# Side-chain swaps in a minibinder against a response regulator

The target was a response regulator transcription factor from Eubacteriales, possibly represented by only part of the protein.

Target sequence: MRILLINAEQDERLFATFKHEHILYDQQPESDTLDISENIYDVIVYNATKLDEKTADAVRSLRESGDMTPLLVMAGHTTARARIRILNAGADNVLMRPCQSDEILAHVNALARRPRMMQSEILTAGDLTLDRGRCVLSSNDGEVRLSGKELQLVEMFLREPGQVLPREMLHEKVWGVGRDATYNNIEVYLTLVRRKLRAVGSKAELISERGIGYYLQEAE

The site centred on a loop and the helix following it, with a strand alongside. It combined nonpolar side chains, accessible backbone groups and several glutamates. A 67-residue minibinder met this surface mainly through helices 1 and 3.

Starting binder: SRAEISRLPVEILRHPDSPEAEAVFRRLLRLVKASGRYSLREQVRWLYRKYRGNPRLQAAYREIMLQ

Modelled complex:
């Protein structure tokens, strides 16, 4: 899961849990517009200084551009009218400051449509087990440690076994939007992941869908 | 079937401007809305963003997912 944090520098303690949960995130300063240069985020957390007409206009403009990324707006001193305005502009939820960092994370997980109680550090598919907290992949013959990019790729495949994941989507999620598509980063990392699948004794295979992407074929 | 559902995005990606792509996308969106499968929701959101210049696919998403 990758998250965009807007204006998080002012309230670093509110986001302390994100580091402990190994959540991938980028940070961006607050501005008069929600200009999201990257279209790879699962949730946007907008730590707004004020909930005013400029904030509502920025949210509305984002939605009118076609960006439907789940949006959590956080604010301090606010009225019910101001919160309603932000929700009507297209925000998915409003969370009041002060709040706990685990409360912020709970709202983020809900917006990503994961059950909060079911937020697991452990993913399983066929004979594979991924411990996201330890960055460890395991199967029949033991375990191996994953790098950050290997972890991201393996997570995407384990969440969607048998589903063809487009090459462009995989590349955007791991390396970001605007990277030169002629670089063969994904194939290098898929080679590394395949080696680690064999090393743990998994019968799962990463299968190429020619011209489109890849899917994980689970062990029977 | 699960195998059929897993390949619907491939059909769209191969021929995104065809009338068949809109029909396939509408089928995929209805299945995602009905099933609640998190992984497919991520993929249909990505398709929506990728094809923001395609008014038929944009309309399909808005009608099914945002209504």
């Amino acid at each position: 899961m990758r998250i965009l944090l807007i204006n998080a520098e002012q309230d670093e303690r509110l986001f302390a849990t994100f580091k402990h949960e190994h959540i991938l995130y980028d940070q961006q300063p607050e501005s008069d517009t929600l200009d999201i240069s990257e279209n790879i985020y699962d949730v946007i957390v907008y730590n707004a200084t004020k909930l005013d007409e400029k904030t509502a206009d920025a949210v509305r403009s984002l939605r009118e551009s076609g960006d439907m990324t789940p949006l959590l707006v956080m604010a301090g001193h606010t009225t019910a009218r101001a919160r309603i305005r932000i929700l009507n502009a297209g925000a998915d939820n409003v969370l009041m400051r002060p709040c706990q960092s685990d409360e912020i994370l709970a709202h983020v997980n809900a917006l990503a449509r994961r059950p909060r109680m079911m937020q697991s550090e452990i993913l399983t598919a066929g004979d594979l087990t991924l411990d996201r907290g330890r960055c460890v992949l395991s199967s029949n013959d033991g375990e191996v440690r994953l790098s950050g990019k290997e972890l991201q790729l393996v997570e995407m495949f384990l969440r969607e076994p048998g589903q063809v994941l487009p090459r462009e989507m995989l590349h955007e999620k791991v390396w970001g939007v605007g990277r030169d598509a002629t670089y063969n980063n994904i194939e290098v990392y898929l080679t590394l992941v395949r080696r680690k699948l064999r090393a743990v004794g998994s019968k799962a295979e990463l299968i190429s869908e020619r011209g489109i992407g890849y899917y994980l074929q689970e062990a029977e | 079937s699960r195998a059929e559902i897993s390949r619907l995005p491939v059909e769209i990606l191969r021929h995104p401007d065809s009338p068949e792509a809109e029909a396939v996308f509408r089928r995929l969106l209805r299945l995602v809305k009905a099933s609640g499968r998190y992984s497919l929701r991520e993929q249909v959101r990505w398709l929506y963003r990728k094809y923001r210049g395609n008014p038929r696919l944009q309309a399909a998403y808005r009608e099914i997912m945002l209504q």

All structures and binding effects described here were predicted, and none was measured. Each trial made one or two swaps in the parent, the best design up to that point.

1. R45Y replaced a helix 3 arginine that only grazed target Tyr41 and Pro70. Predicted binding was stronger, and the variant became the parent. The tyrosine found no steady partner, but the binder shifted: its Arg2 paired with target Glu160, its Ile5 backbone hydrogen-bonded to target Gln163, and its Arg37 reached the backbone of target Arg159. The benefit may therefore have been indirect.

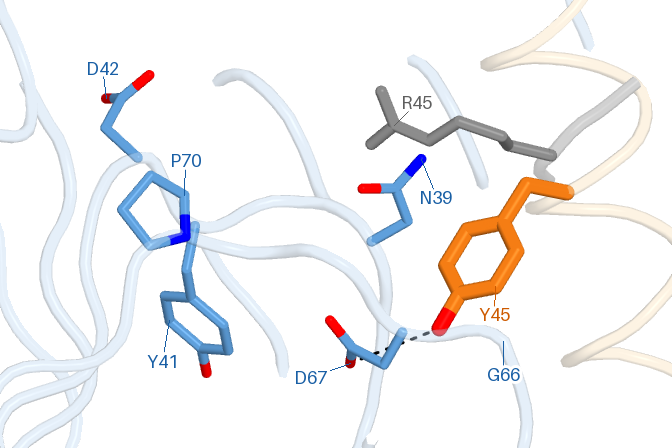
R45Y near target Tyr41, Asp42 and Pro70, with the old side chain in gray, the new one in orange and target residues in blue. Here and below, any dashes link polar atoms that lie close in one sampled model; only those that persist from model to model count as bonds in the text.

2. R14K and L40M altered both contact helices. In helix 1, Arg14 had formed a salt bridge with target Glu209, bonded to the Arg210 backbone and rested against Ile212; in helix 3, Leu40 had touched target Glu160 and Gln163. Predicted affinity was far lower, and the parent stayed. Met40 preserved the leucine's contacts, but Lys14 kept only target Ile212, and binder Ile5 and Val10 each lost a contact. Lysine probably could not bridge two partners as arginine's broad guanidinium group did, although the methionine may have contributed.

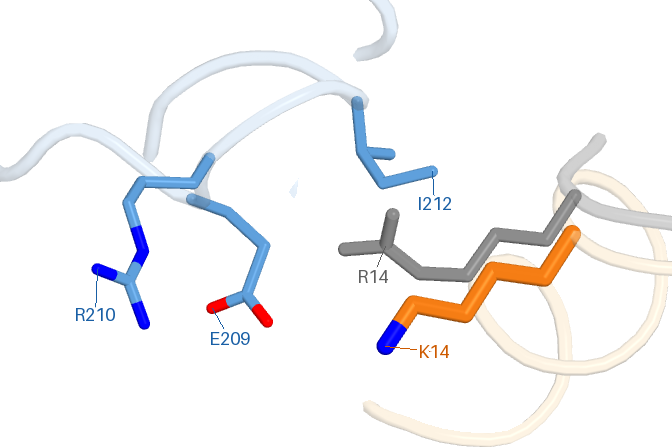
R14K with target Glu209, Arg210 and Ile212.

3. R7Y exchanged a helix 1 arginine paired with target Glu209, while Y48E changed a helix 3 tyrosine with no lasting target contact. The variant greatly underperformed in silico and was dropped. It could not be placed reliably on the target, so its contacts were unknown. Removing a positive charge and adding a negative one plausibly suited this acidic site poorly.

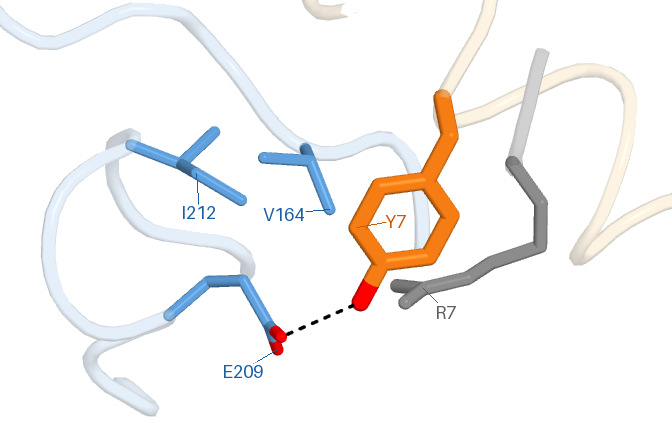
R7Y with target Val164, Glu209 and Ile212.

4. L13Y and R14Y put adjacent tyrosines in helix 1. Leu13 had lain against target Pro166 and Ile212, and Arg14 had engaged target Glu209, Arg210 and Ile212. The modelled interaction got much weaker, so neither swap was kept. The rings retained most of these contacts, but the salt bridge vanished, and the binder moved, losing the hydrogen bonds from its Ile5 and Arg37. As in trial 2, losing the pairing with target Glu209 was a likely cost; added bulk may have been another.

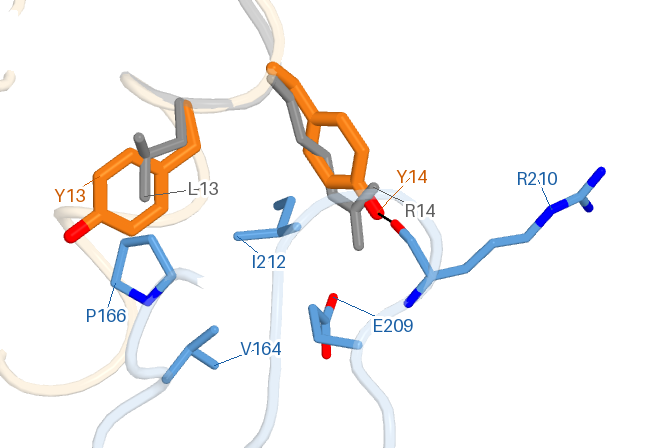
L13Y and R14Y with target Pro166, Glu209 and Ile212, the old binder overlaid on the new pose.

5. Q43R and R49E both fell in helix 3. Gln43 had hydrogen-bonded to target Gln163 and the Val164 backbone and touched Met169, whereas binder Arg49 had no steady partner in this parent. Predicted binding was far weaker, and the parent was retained. In a shifted pose, Arg43 kept target Gln163 and reached Leu165 but lost Val164 and Met169; binder Glu49 made no stable contact. A charge at position 43 may have been ill suited to these largely nonpolar surroundings.

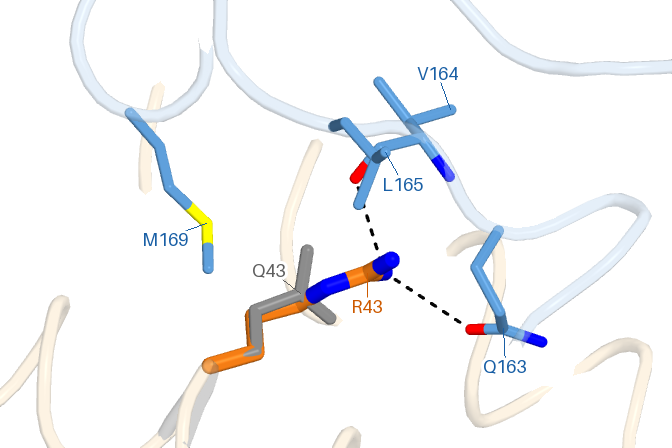
Q43R with target Gln163, Val164, Leu165 and Met169, the old binder overlaid on the new pose.

6. I5H and L40H introduced two histidines. The backbone of Ile5, in helix 1, had bonded to target Gln163, and Leu40 had leaned on target Glu160 and Gln163. The pair was expected to hurt considerably and was discarded. With the binder displaced, His5 had no steady contact, His40 touched only target Glu160, and binder Arg2 lost its salt bridge. Reduced contact with target Gln163 offered one explanation.

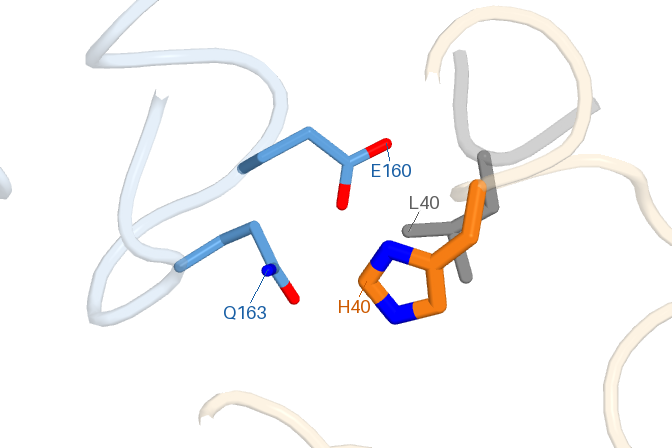
L40H with target Glu160 and Gln163.

7. Y38R and Q43Y changed helix 3, where Tyr38 had lacked a steady partner and Gln43 had contacted target Gln163, Val164 and Met169. The variant outperformed the parent in silico and replaced it. Tyr43 spread across target residues Gln163 to Pro166 and Met169, retaining the backbone hydrogen bond. Arg38 paired with target Asp42 and bonded to the Tyr41 backbone, despite lying near target Arg116. The pose also shifted, bringing binder Tyr45 against target Asp26. A broad, uncharged ring plausibly suited the nonpolar patch, though this trial did not separate the swaps.

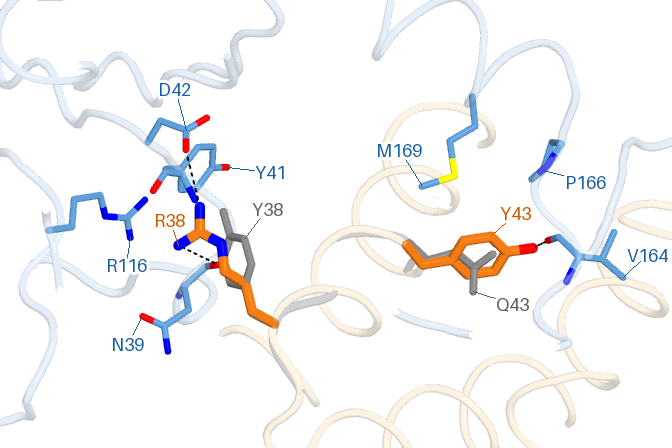
Q43Y and Y38R with target Tyr41, Asp42, Val164, Pro166 and Met169, the old binder overlaid on the new pose.

8. R37S and S39D lay in a binder loop and the adjoining helix 3. Arg37 had paired with target Glu160 and bonded to the Arg159 backbone, while Ser39 had hydrogen-bonded to the same glutamate. Predicted affinity was lower, leaving the parent in place. The new serine bonded to target Glu160, but Asp39 brought a negative charge beside it. Trading attraction for repulsion was the likely cause.

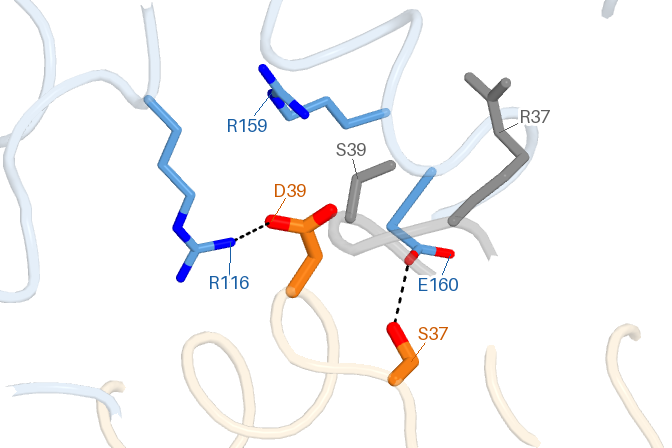
R37S and S39D with target Arg116, Arg159 and Glu160.

9. S6N and P9F replaced two helix 1 residues that only brushed the target loop around Gln163. The modelled interaction got stronger, and both swaps were carried forward. Asn6 hydrogen-bonded to target Gln163 and the Val164 backbone, and Phe9 settled against target Pro166, although binder Tyr43 gave up its contacts with target Val164. An amide suits exposed backbone groups, and aromatic rings pack well on proline, so either swap could have helped.

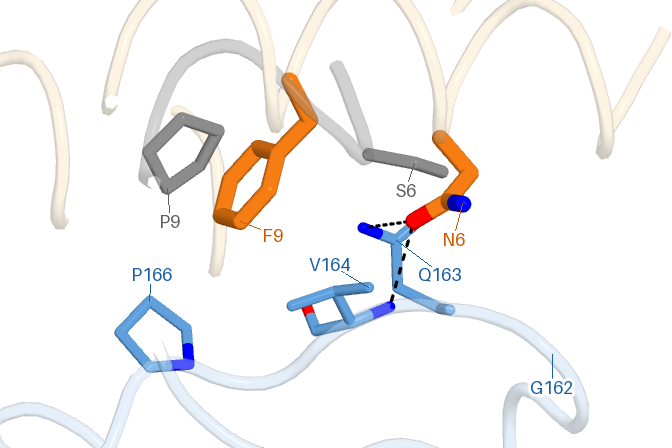
S6N and P9F with target Gly162, Gln163, Val164 and Pro166.

10. V10R replaced a helix 1 valine resting on target Val164. This swap was expected to hurt and was not kept. Arg10 maintained that contact and added a salt bridge to target Glu209, but binder Arg14 lost its bond to the target Arg210 backbone, and binder Leu40 left target Gln163. The second arginine may have disturbed Arg14 by competing for the same glutamate.

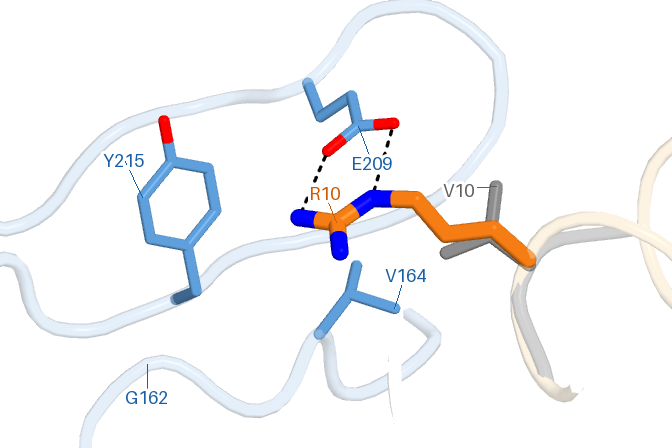
V10R with target Val164, Glu209 and Tyr215, the old binder overlaid on the new pose.

11. R38N changed a helix 3 arginine that by now only skimmed target Tyr41. Predicted binding was essentially unchanged, and the parent stayed. The binder shifted, with Asn38 just reaching target Ser37. The arginine thus seemed dispensable in this parent, hinting that Tyr43 was the more lasting contribution from trial 7.

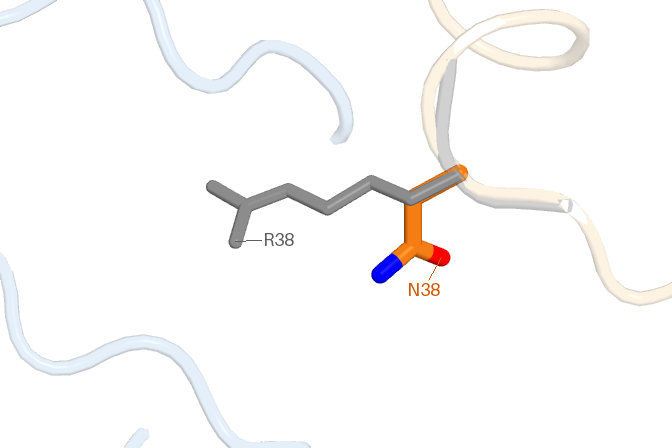
R38N, the old binder overlaid on the new pose, with no target residue near enough to draw.

12. R2Q and L40D altered two neighbours of target Glu160. Arg2, in helix 1, had paired with it and bonded to the target Pro161 backbone; Leu40 had packed against it and target Gln163. The variant underperformed in silico and was set aside. Gln2 made only glancing contact, Asp40 had no steady partner, and the repositioned binder lost contacts from its Arg37 and Arg49. Added negative charge near a glutamate and lost packing probably both mattered.

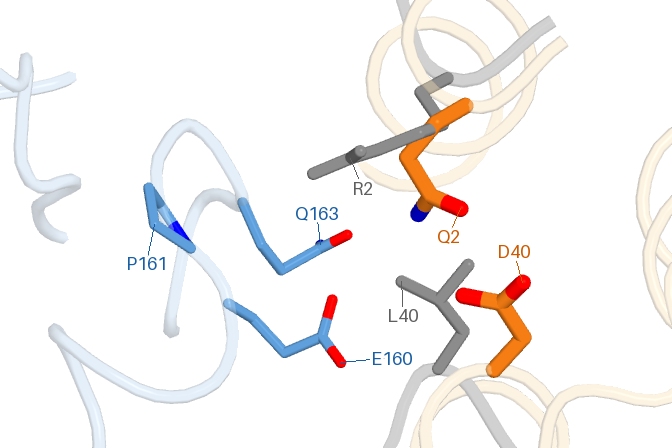
R2Q and L40D with target Glu160, Pro161 and Gln163.

13. R49D reversed the charge of a helix 3 residue that, in this parent, paired with target Glu172 and bonded to the target Ser37 backbone. Predicted affinity was about the same, and the swap was not adopted. The pose moved, and Asp49 had no stable partner. The contacts did not explain this tolerance, but it pointed toward Q43R as the likelier problem in trial 5.

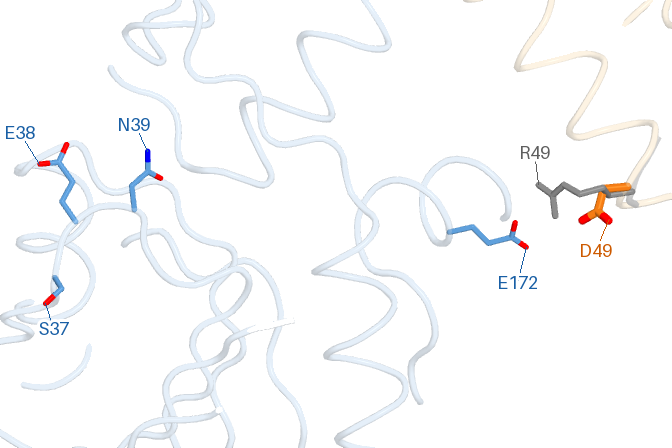
R49D with target Ser37, Glu38, Asn39 and Glu172.

14. N6A and R37K changed two hydrogen-bonding residues. Asn6 had engaged target Gln163 and Val164, and Arg37 had engaged target Arg159 and Glu160. Predicted binding was much weaker, so the parent stood. Both new side chains scarcely reached the target, and as the binder shifted, its Arg2 and Trp46 lost polar contacts. Neither replacement reproduced the bonds to the target backbone, a plausible cause, though the share of each swap was unresolved.

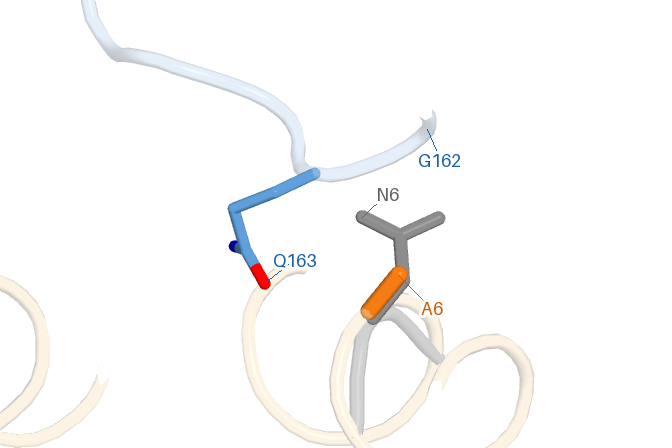
N6A with target Gly162 and Gln163, the old binder overlaid on the new pose.

15. R2H and Y45Q replaced the arginine contacting target Glu160 and Pro161 and the tyrosine now bonded to the target Ile36 backbone. The modelled interaction held roughly level, and the parent was kept. His2 hydrogen-bonded to target Glu160 and touched Gln163, while Gln45 had no steady partner. Histidine apparently stood in for arginine, and the tyrosine's bond seemed unnecessary, although opposing effects could have cancelled.

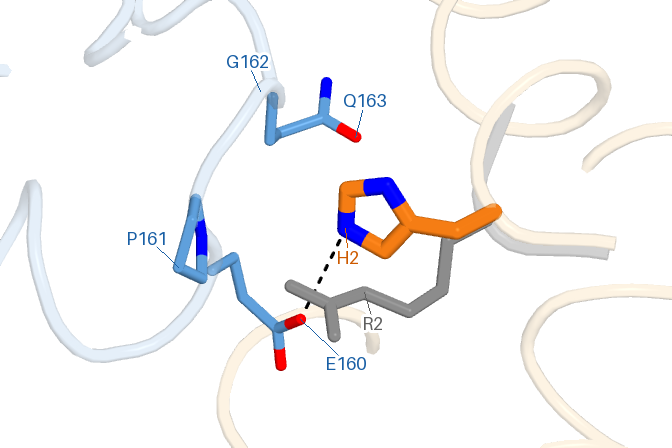
R2H with target Glu160, Pro161, Gly162 and Gln163.

The best design overall came from trial 9 and carried S6N, P9F, Y38R, Q43Y and R45Y. Its predicted binding was far stronger than that of the starting binder, and its interface was modelled with confidence.

Final binder: SRAEINRLFVEILRHPDSPEAEAVFRRLLRLVKASGRRSLREYVYWLYRKYRGNPRLQAAYREIMLQ

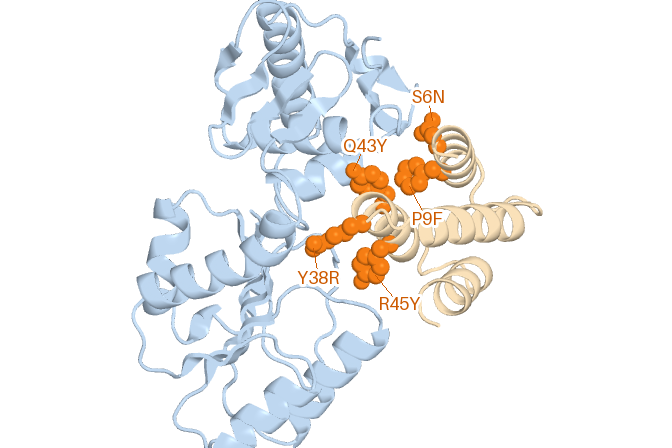
The whole final complex, with the target in pale blue, the binder in pale orange and side chains that differ from the start as orange spheres.

The predictions favored a binder that covered the target from Gln163 to Met169 with uncharged side chains: an amide at binder position 6, aromatic rings at 9 and 43, and aliphatic residues at 10, 13 and 40. Around this centre, they favored arginines at binder positions 14 and 37, each joining a target glutamate to a nearby backbone group. Most of these preferences rested on paired swaps. Binder Trp46 and Lys50 also contacted the target around Glu168 but were never varied, while positions 38, 45 and 49 appeared tolerant in the final parent, and position 2 accepted histidine. The predictions argued against acidic residues near target Glu160, arginine at binder positions 10 or 43, and lysine as a substitute for binder Arg14 or Arg37.